Target, the small subunit of exodeoxyribonuclease 7 from Chloroflexota (possibly one domain of it): MGKSREPGSLDFEASLTELESIVSKLENNQLSLQESLQLYKRGELLSKRCNQLLDEAELQIDEQFSSDE
Starting binder, a nanobody: EVQLVESGGGLVQTGGSLRLSCTASGSDVTFVWMGWYRQVPGTQYELVAGITYRGRTRYEDSVKGRFTISRDNAKNTLYLQMNSLKPEDTGMYYCAGRDIRTLGVSWGQGTQVTVSS

Predicted complex (target, then binder):
Amino acid sequence: MGKSREPGSLDFEASLTELESIVSKLENNQLSLQESLQLYKRGELLSKRCNQLLDEAELQIDEQFSSDE
Amino acid sequence: EVQLVESGGGLVQTGGSLRLSCTASGSDVTFVWMGWYRQVPGTQYELVAGITYRGRTRYEDSVKGRFTISRDNAKNTLYLQMNSLKPEDTGMYYCAGRDIRTLGVSWGQGTQVTVSS
């Protein structure tokens, strides 16, 4: 699981771990504006990746949960 | 390898309450779904309640309003608060979880719940 890999290829644990690291760095407030924007953009992509993976896994099990809501 | 360990079962009078816990031990794993099942001897397992990683829940009709499922993703722990217990709730309660990567299901060994009159 590489930090430099495209978010679309990361598994859930890798995506979440990197997202948590990004949030920690942004909370530190020692970054330039440009550095902060780059991290924010990557964090947004990682968040979308995490939700995509959860959506896909839930679809695979949704016969038990979603169809009867 | 992941092990699910239930606790909190026991003997309780009708109208009483119990809180079941289930903790995953072993390697780090993410469950996209976790649930509680129960079995009265001689019957099939039935889903009591289930919850997804993001908190969407489902309950068997007979337990709605009395049981509450919840999970703590940081602790990899599943809970079942059981209120207003009835003798028909007696059974062996099992924790189950579905791994997000493989969709394989892990089961616990079960905890006995006995509700007396």

The enzyme degrades single-stranded DNA. Numbering ran sequentially along each chain, not by an antibody scheme. All structures were modelled, and the direction of each change in binding was likewise computed, never confirmed by experiment.

The site on the target was mostly helical. Phe12, Leu16, Leu54, Ala57, Ile61 and Phe65 offered greasy surface, fringed by the acids Asp11, Glu13, Asp55, Glu58, Asp62 and Glu69, with Asn51, Gln60 and Gln64 adding polar groups. In the starting model, the binder's Trp33 (CDR1), Tyr53 (CDR2), and Ile100 and Leu103 (CDR3) covered the greasy part. Its Arg54 and Arg56 (CDR2) and Arg101 (CDR3) paired with acids. Each design below was compared with the baseline, the best design up to that point.

## Design 1: positions 32 and 50

Judged against the baseline, the variant with glycine in place of Val32 and aspartate in place of Gly50 was predicted to hold the target more loosely, so the baseline stayed. Val32, in CDR1, had touched the target's Ala57 and Ile61; Gly50, in CDR2, had no steady contact. The edited complex could not be placed reliably. Glycine has no side chain to cover greasy residues, which may have contributed, but the two edits were not separated.

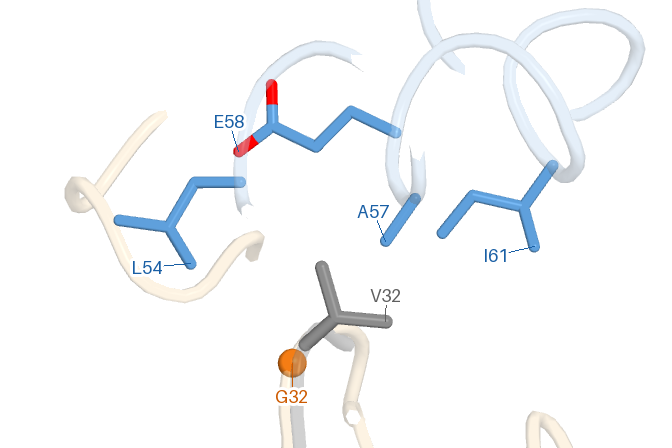
Glycine in place of Val32, with the old side chain in gray, the new residue in orange and the target's Leu54, Ala57, Glu58 and Ile61 in blue. These views use one predicted model apiece and draw its polar contacts as dashes; the discussion ignores those that don't recur across predictions.

## Design 2: positions 58, 101 and 103

Following aspartate in place of Arg58, tyrosine in place of Arg101 and histidine in place of Leu103, the complex showed impaired predicted binding, and the baseline was kept. Arg58 had made only light contact near the target's Phe65, Arg101 had paired with Asp11 and Glu13, and Leu103 had rested on Ala57 and Gln60. No dependable pose emerged. Losing two positive charges beside an acidic surface is a likely factor, though the edits came together.

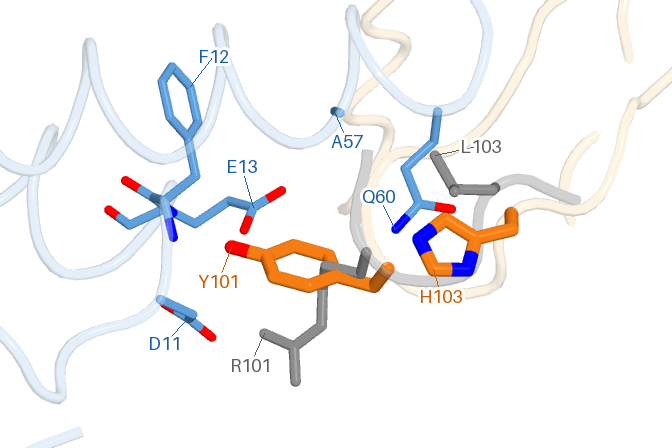
Tyrosine in place of Arg101 and histidine in place of Leu103, near the target's Asp11, Phe12, Glu13, Ala57 and Gln60.

## Design 3: positions 53 and 105

Against the target, phenylalanine in place of Tyr53 and serine in place of Val105 made for a better binder by prediction, and this design became the baseline. In CDR2, Phe53 kept the contacts of Tyr53 with the target's Phe12 and Leu54. Position 105, in CDR3, had no steady contact before or after. Both rings are aromatic, which fits the preserved contacts, but the contacts do not explain the gain.

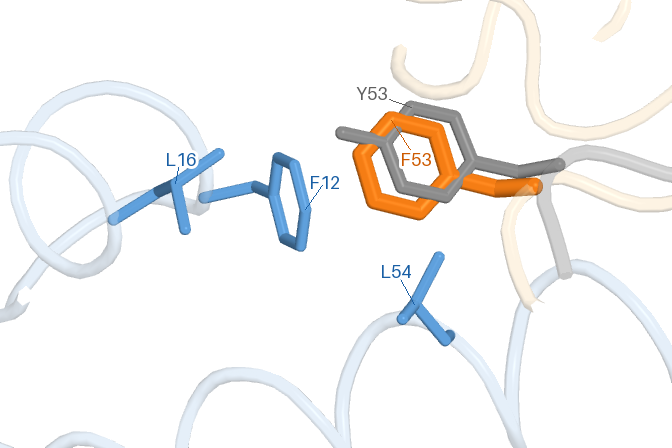
Phenylalanine in place of Tyr53, beside the target's Phe12, Leu16 and Leu54.

## Design 4: positions 31 and 98

In short, the variant with leucine in place of Phe31 and lysine in place of Arg98 was predicted to bind the target better, and it was carried forward. Position 31, in CDR1, had no steady contact either way. In CDR3, Lys98 kept the hydrogen bond of Arg98 to the target's Gln64 and also lay against Ile61. Elsewhere, the binder's Leu47 gained contact with Phe65, and its Leu103 with Ile61. This extra greasy contact may have helped, but neither edit can claim it alone.

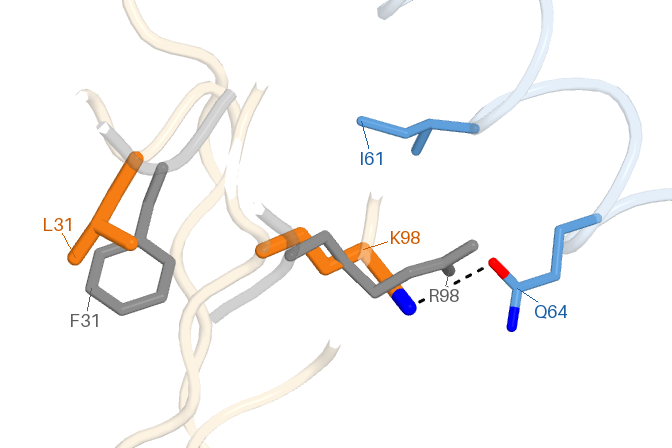
Lysine in place of Arg98 and leucine in place of Phe31, with the target's Ile61 and Gln64.

## Design 5: positions 56 and 98

We would call tyrosine in place of Arg56 with leucine in place of Lys98 a clear loser for predicted binding, far worse than the baseline, which stood. Arg56, in CDR2, had formed salt bridges with the target's Glu58 and Asp62, while Lys98 had touched Ile61 and bonded to Gln64. The new complex had no trustworthy pose. Neither replacement carries a charge, so lost pairing with the acids probably mattered; the share of each edit is unknown.

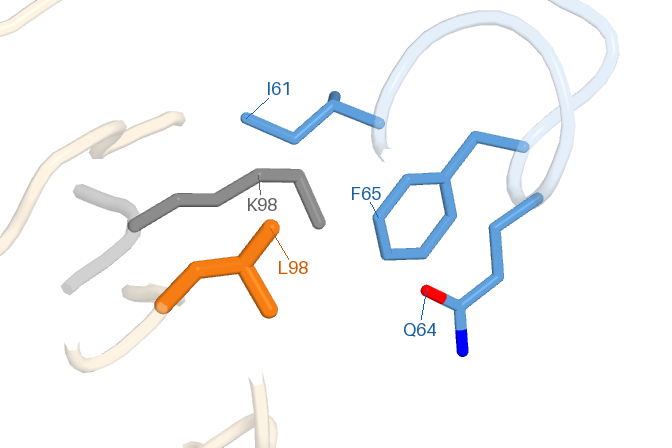
Leucine in place of Lys98, near the target's Ile61, Gln64 and Phe65.

## Design 6: positions 33, 53 and 100

Judged against the baseline, the variant with leucine in place of Trp33, isoleucine in place of Phe53 and valine in place of Ile100 was predicted to hold the target far more loosely, and it was dropped. Trp33 had covered the target's Ile61 and Phe65, while Phe53 and Ile100 had both met Phe12 and Leu54. The model settled on no convincing pose. All three edits shrank greasy side chains and two removed aromatic rings, so reduced coverage is a reasonable inference for the set.

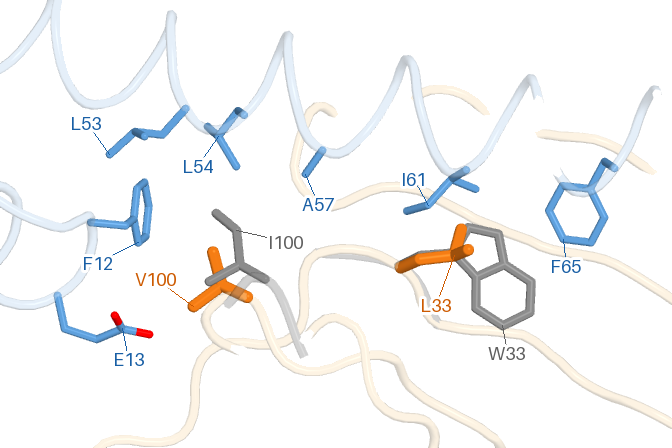
Valine in place of Ile100 and leucine in place of Trp33, around the target's Phe12, Leu54, Ile61 and Phe65.

## Design 7: positions 52 and 101

Following valine in place of Thr52 and lysine in place of Arg101, the complex showed improved predicted binding and became the baseline. In CDR2, Val52 kept the contact of Thr52 with the target's Glu58. In CDR3, Arg101 had only grazed Glu13 in this baseline, whereas Lys101 formed salt bridges with both Asp11 and Glu13. That stronger charge pairing may account for the gain, though valine's part was not isolated.

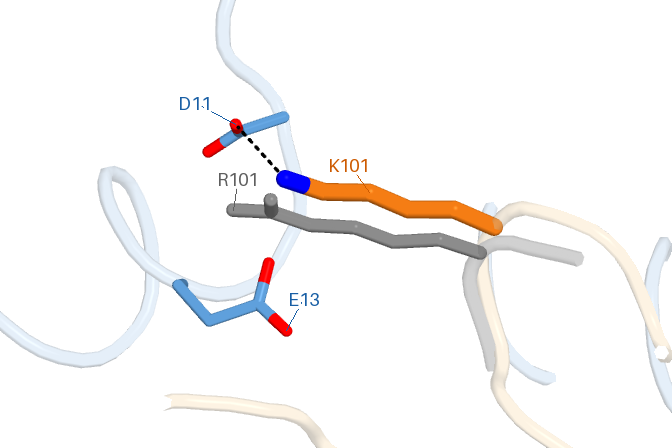
Lysine in place of Arg101, facing the target's Asp11 and Glu13.

## Design 8: positions 58 and 100

Against the target, leucine in place of Arg58 and lysine in place of Ile100 made for a far worse binder by prediction, so the baseline remained. Arg58, in CDR2, had by now formed a salt bridge with the target's Glu69, and Ile100 had lain against Phe12. No pose could be trusted afterward. The pair exchanged a charge for grease at one position and grease for a charge at the other, a plausible mismatch with both surroundings.

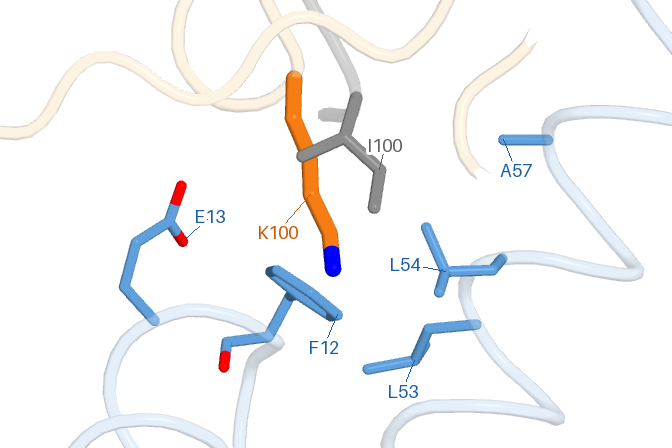
Lysine in place of Ile100, near the target's Phe12, Glu13, Leu53, Leu54 and Ala57.

## Design 9: positions 53 and 54

In short, the variant with tyrosine in place of Phe53 and histidine in place of Arg54 was predicted to bind the target far worse, and it was not kept. Phe53 had covered the target's Phe12 and Leu54. Arg54 had bonded to Asn51, touched Leu54 and paired with Asp55 and Glu58. The altered complex had no reliable pose. Histidine is smaller than arginine and often uncharged, so it may have been a poor substitute between two acids.

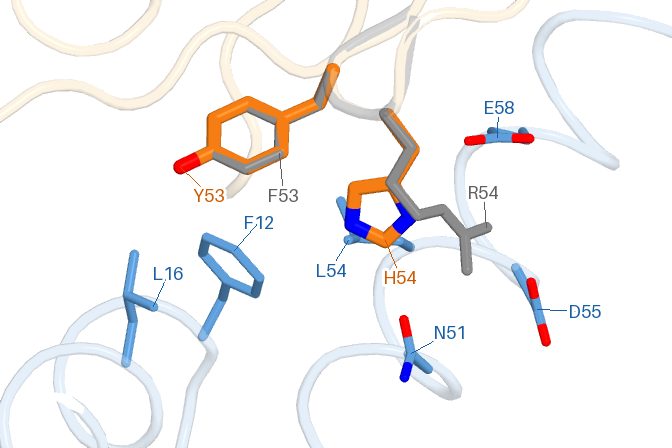
Histidine in place of Arg54 and tyrosine in place of Phe53, with the target's Phe12, Asn51, Leu54, Asp55 and Glu58.

## Design 10: positions 52 and 101

We would call threonine in place of Val52 with alanine in place of Lys101 a loser for predicted binding; the baseline was retained. Thr52 still touched the target's Glu58, and the binder's Arg58 gained contact with Phe65. Ala101, however, lost the salt bridges of Lys101 to Asp11 and Glu13. Alanine has no charge to offer, the likeliest reason for the decline, although threonine came with it.

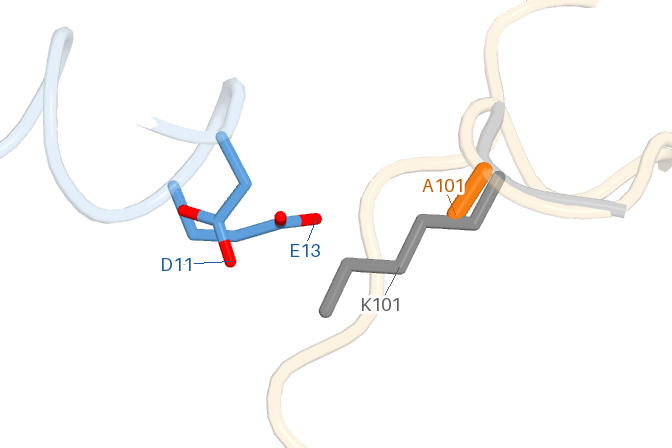
Alanine in place of Lys101, opposite the target's Asp11 and Glu13.

## Design 11: positions 28, 58 and 101

Judged against the baseline, the variant with phenylalanine in place of Asp28, lysine in place of Arg58 and asparagine in place of Lys101 was predicted to hold the target more loosely, and it was set aside. Asn101 lost both salt bridges, to the target's Asp11 and Glu13. Lys58 touched Phe65 instead of pairing with Glu69. Phe28 made no steady contact, and nearby Thr30 lost its hydrogen bonds to Glu13, though Ser27 gained one. Fewer charge pairs fit the result, without singling out an edit.

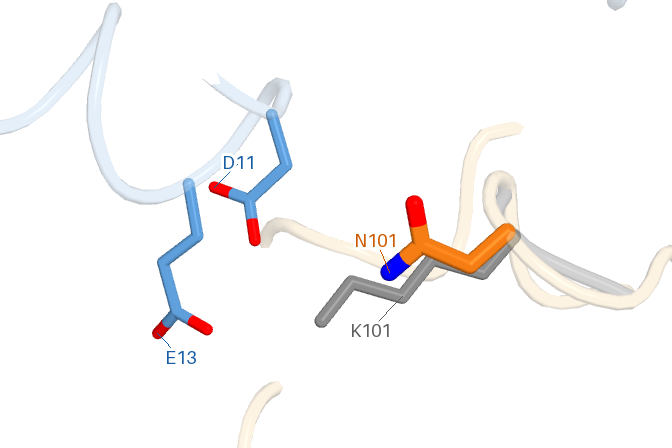
Asparagine in place of Lys101, near the target's Asp11 and Glu13.

## Design 12: positions 52, 53 and 98

Following isoleucine in place of Val52, tyrosine in place of Phe53 and arginine in place of Lys98, the complex showed badly impaired predicted binding, and the baseline stood. Ile52 and Tyr53 kept their predecessors' contacts with the target's Glu58 and with Phe12 and Leu54. Arg98 lost the hydrogen bond to Gln64, and the binder's Arg56 lost its salt bridge with Glu58. These polar losses may have outweighed a new contact between Leu103 and Ala57.

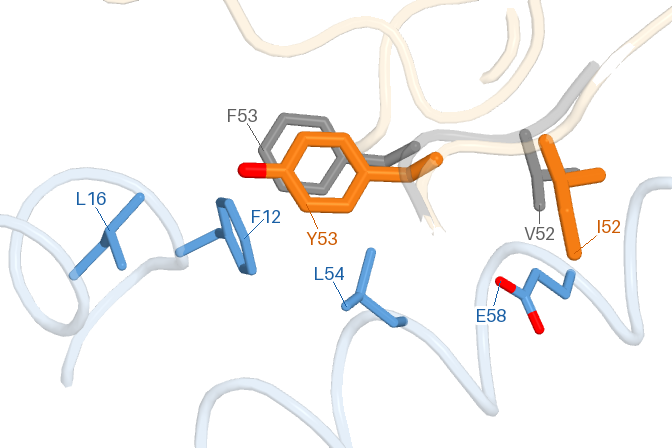
Tyrosine in place of Phe53 and isoleucine in place of Val52, beside the target's Phe12, Leu16, Leu54 and Glu58.

## Design 13: positions 58 and 100

Against the target, lysine in place of Arg58 and valine in place of Ile100 made for a worse binder by prediction, so neither edit was adopted. Val100 still met the target's Phe12, but Lys58 had no steady contact where Arg58 had paired with Glu69. Lysine has the same charge as arginine but a different shape, so the lost salt bridge is the more visible explanation. Valine's smaller bulk could also have contributed.

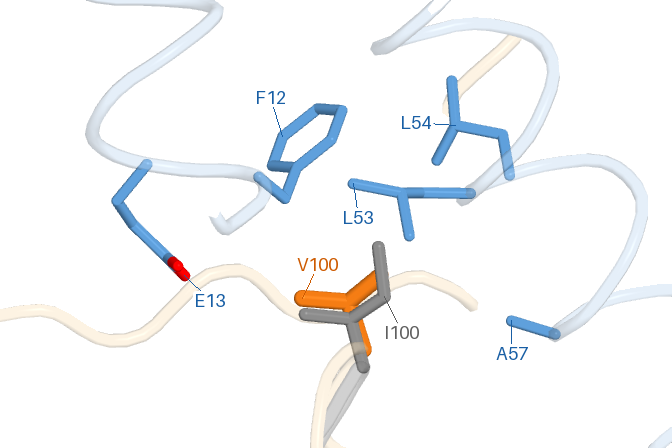
Valine in place of Ile100, near the target's Phe12, Glu13, Leu53, Leu54 and Ala57.

## Design 14: positions 53 and 54

In short, the variant with tyrosine in place of Phe53 and phenylalanine in place of Arg54 was predicted to bind the target far worse, leaving the baseline unchanged. Arg54 had held the target's Asn51, Asp55 and Glu58 through polar contacts while also touching Leu54. No credible pose followed the edits. Phenylalanine could supply grease but neither charge nor hydrogen bonds, a probable handicap here.

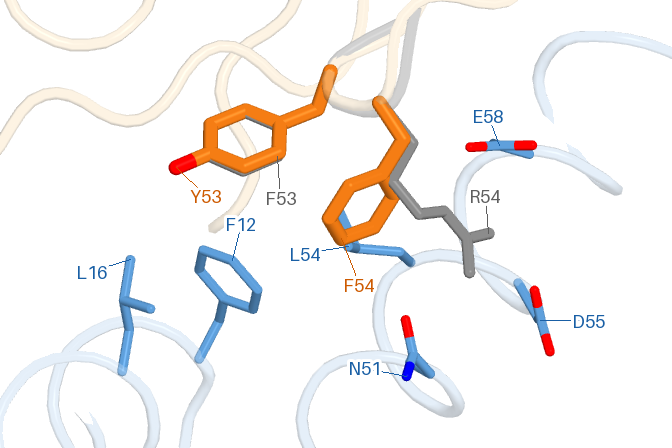
Phenylalanine in place of Arg54 and tyrosine in place of Phe53, with the target's Phe12, Asn51, Leu54, Asp55 and Glu58.

## Design 15: positions 28, 32 and 53

We would call asparagine in place of Asp28, alanine in place of Val32 and tyrosine in place of Phe53 a winner for predicted binding, and this design became the baseline. Asn28 grazed the target's Glu13 much as Asp28 had. Ala32 touched Ala57 and Ile61 lightly, where Val32 had rested on Ala57. Tyr53 kept Phe12 and Leu54. Removing a negative charge near Glu13 may have eased repulsion, but the contacts barely changed and do not settle the cause.

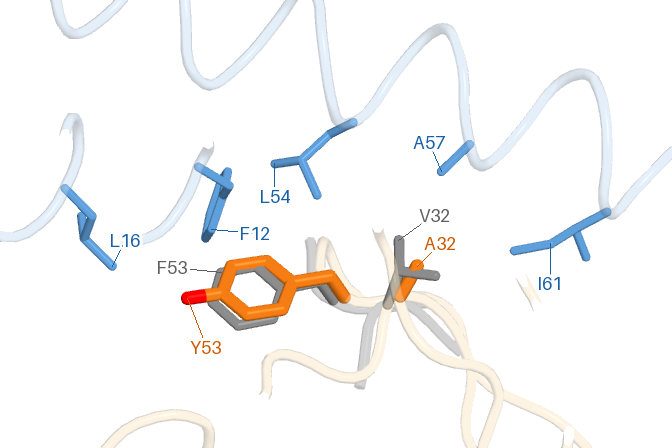
Tyrosine in place of Phe53 and alanine in place of Val32, near the target's Phe12, Leu16, Leu54, Ala57 and Ile61.

## Design 16: positions 54 and 103

Judged against the baseline, the variant with histidine in place of Arg54 and phenylalanine in place of Leu103 was predicted to hold the target far more loosely, and it was rejected. Arg54 had kept its bonds to the target's Asn51, Asp55 and Glu58, and Leu103 had lain on Ala57, Gln60 and Ile61. The pose was no longer dependable. Weaker charge at 54 and a bulkier ring at 103 are both possible causes.

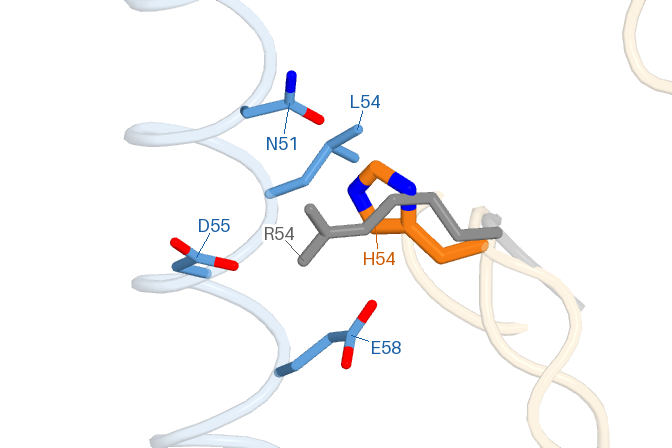
Histidine in place of Arg54, with the target's Asn51, Leu54, Asp55 and Glu58.

## Design 17: positions 52, 54 and 56

Following isoleucine in place of Val52, tyrosine in place of Arg54 and lysine in place of Arg56, the complex showed severely impaired predicted binding, and the baseline was kept. Val52 had touched the target's Glu58, Arg54 had paired with Asp55 and Glu58, and Arg56 with Glu58 and Asp62. None of this could be traced in a reliable pose afterward. Tyrosine cannot replace arginine's positive charge, a likely part of the loss.

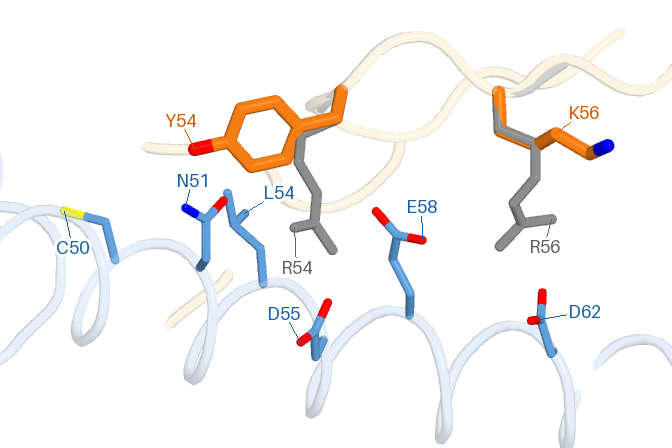
Tyrosine in place of Arg54 and lysine in place of Arg56, near the target's Asn51, Asp55, Glu58 and Asp62.

## Design 18: positions 32 and 52

Against the target, tryptophan in place of Ala32 and asparagine in place of Val52 made for a far worse binder by prediction, and the baseline held. Ala32 had lightly touched the target's Ala57 and Ile61, and Val52 had met Glu58. The edited complex lacked a convincing pose. Tryptophan is far larger than alanine and may not have fitted, though asparagine could share the blame.

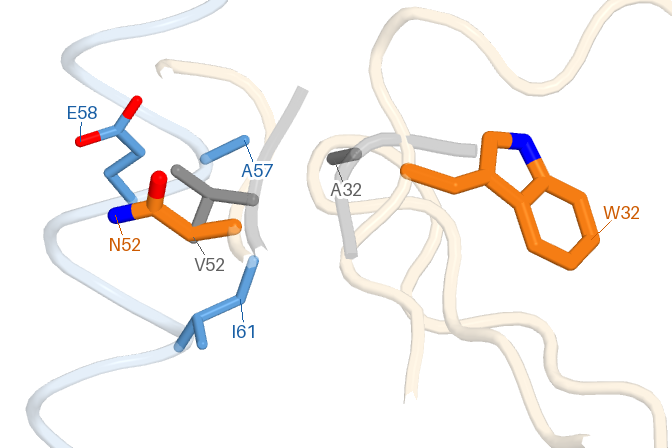
Asparagine in place of Val52 and tryptophan in place of Ala32, beside the target's Ala57, Glu58 and Ile61.

## Design 19: positions 53 and 56

In short, the variant with arginine in place of Tyr53 and lysine in place of Arg56 was predicted to bind the target far worse, and it was not carried forward. Tyr53 had covered the target's Phe12 and Leu54, while Arg56 had paired with Glu58 and Asp62. No reliable pose remained. Arginine put a charge where an aromatic ring had met greasy residues, a plausible fault, but lysine at 56 was not tested alone.

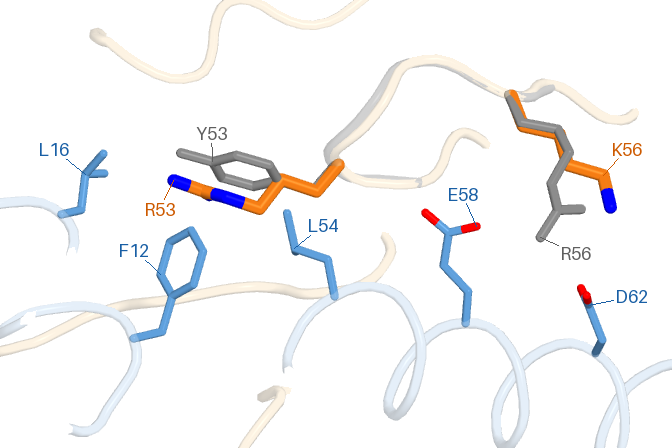
Arginine in place of Tyr53 and lysine in place of Arg56, near the target's Phe12, Leu16, Leu54, Glu58 and Asp62.

## The best design and what the target favored

Design 15 remained the best overall, with far better predicted binding than the start: EVQLVESGGGLVQTGGSLRLSCTASGSNVTLAWMGWYRQVPGTQYELVAGIVYRGRTRYEDSVKGRFTISRDNAKNTLYLQMNSLKPEDTGMYYCAGKDIKTLGSSWGQGTQVTVSS

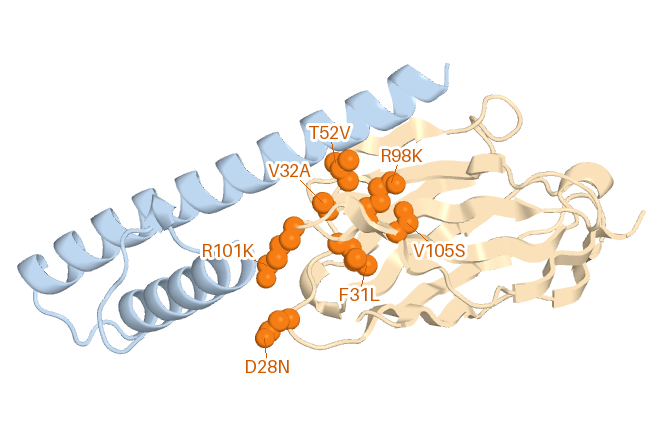
The whole final complex, with the target in pale blue, the binder in pale orange and the side chains that differ from the start as orange spheres.

It differed from the start by Asn28, Leu31, Ala32, Val52, Lys98, Lys101 and Ser105; Tyr53 had changed and then returned.

The predictions favored a greasy center ringed by positive charge. Position 53 wanted an aromatic ring over the target's Phe12 and Leu54: tyrosine and phenylalanine both appeared in improved designs, while isoleucine and arginine appeared only in failures. Trp33, Ile100 and Leu103 were best left alone, since every design that altered them fared worse. Small residues suited positions 32 and 52, with alanine and valine in the best design.

Arginine was favored at 54, 56 and 58, facing Asp55, Glu58, Asp62 and Glu69. Even lysine at 56 or 58 appeared only in weaker designs. Lysine was favored at 98, near Gln64, and at 101, near Asp11 and Glu13.

The predictions advised against uncharged side chains at these charged positions, charge in the greasy center, and tryptophan at 32. Because every design combined edits, these remain preferences, not proven effects of single residues.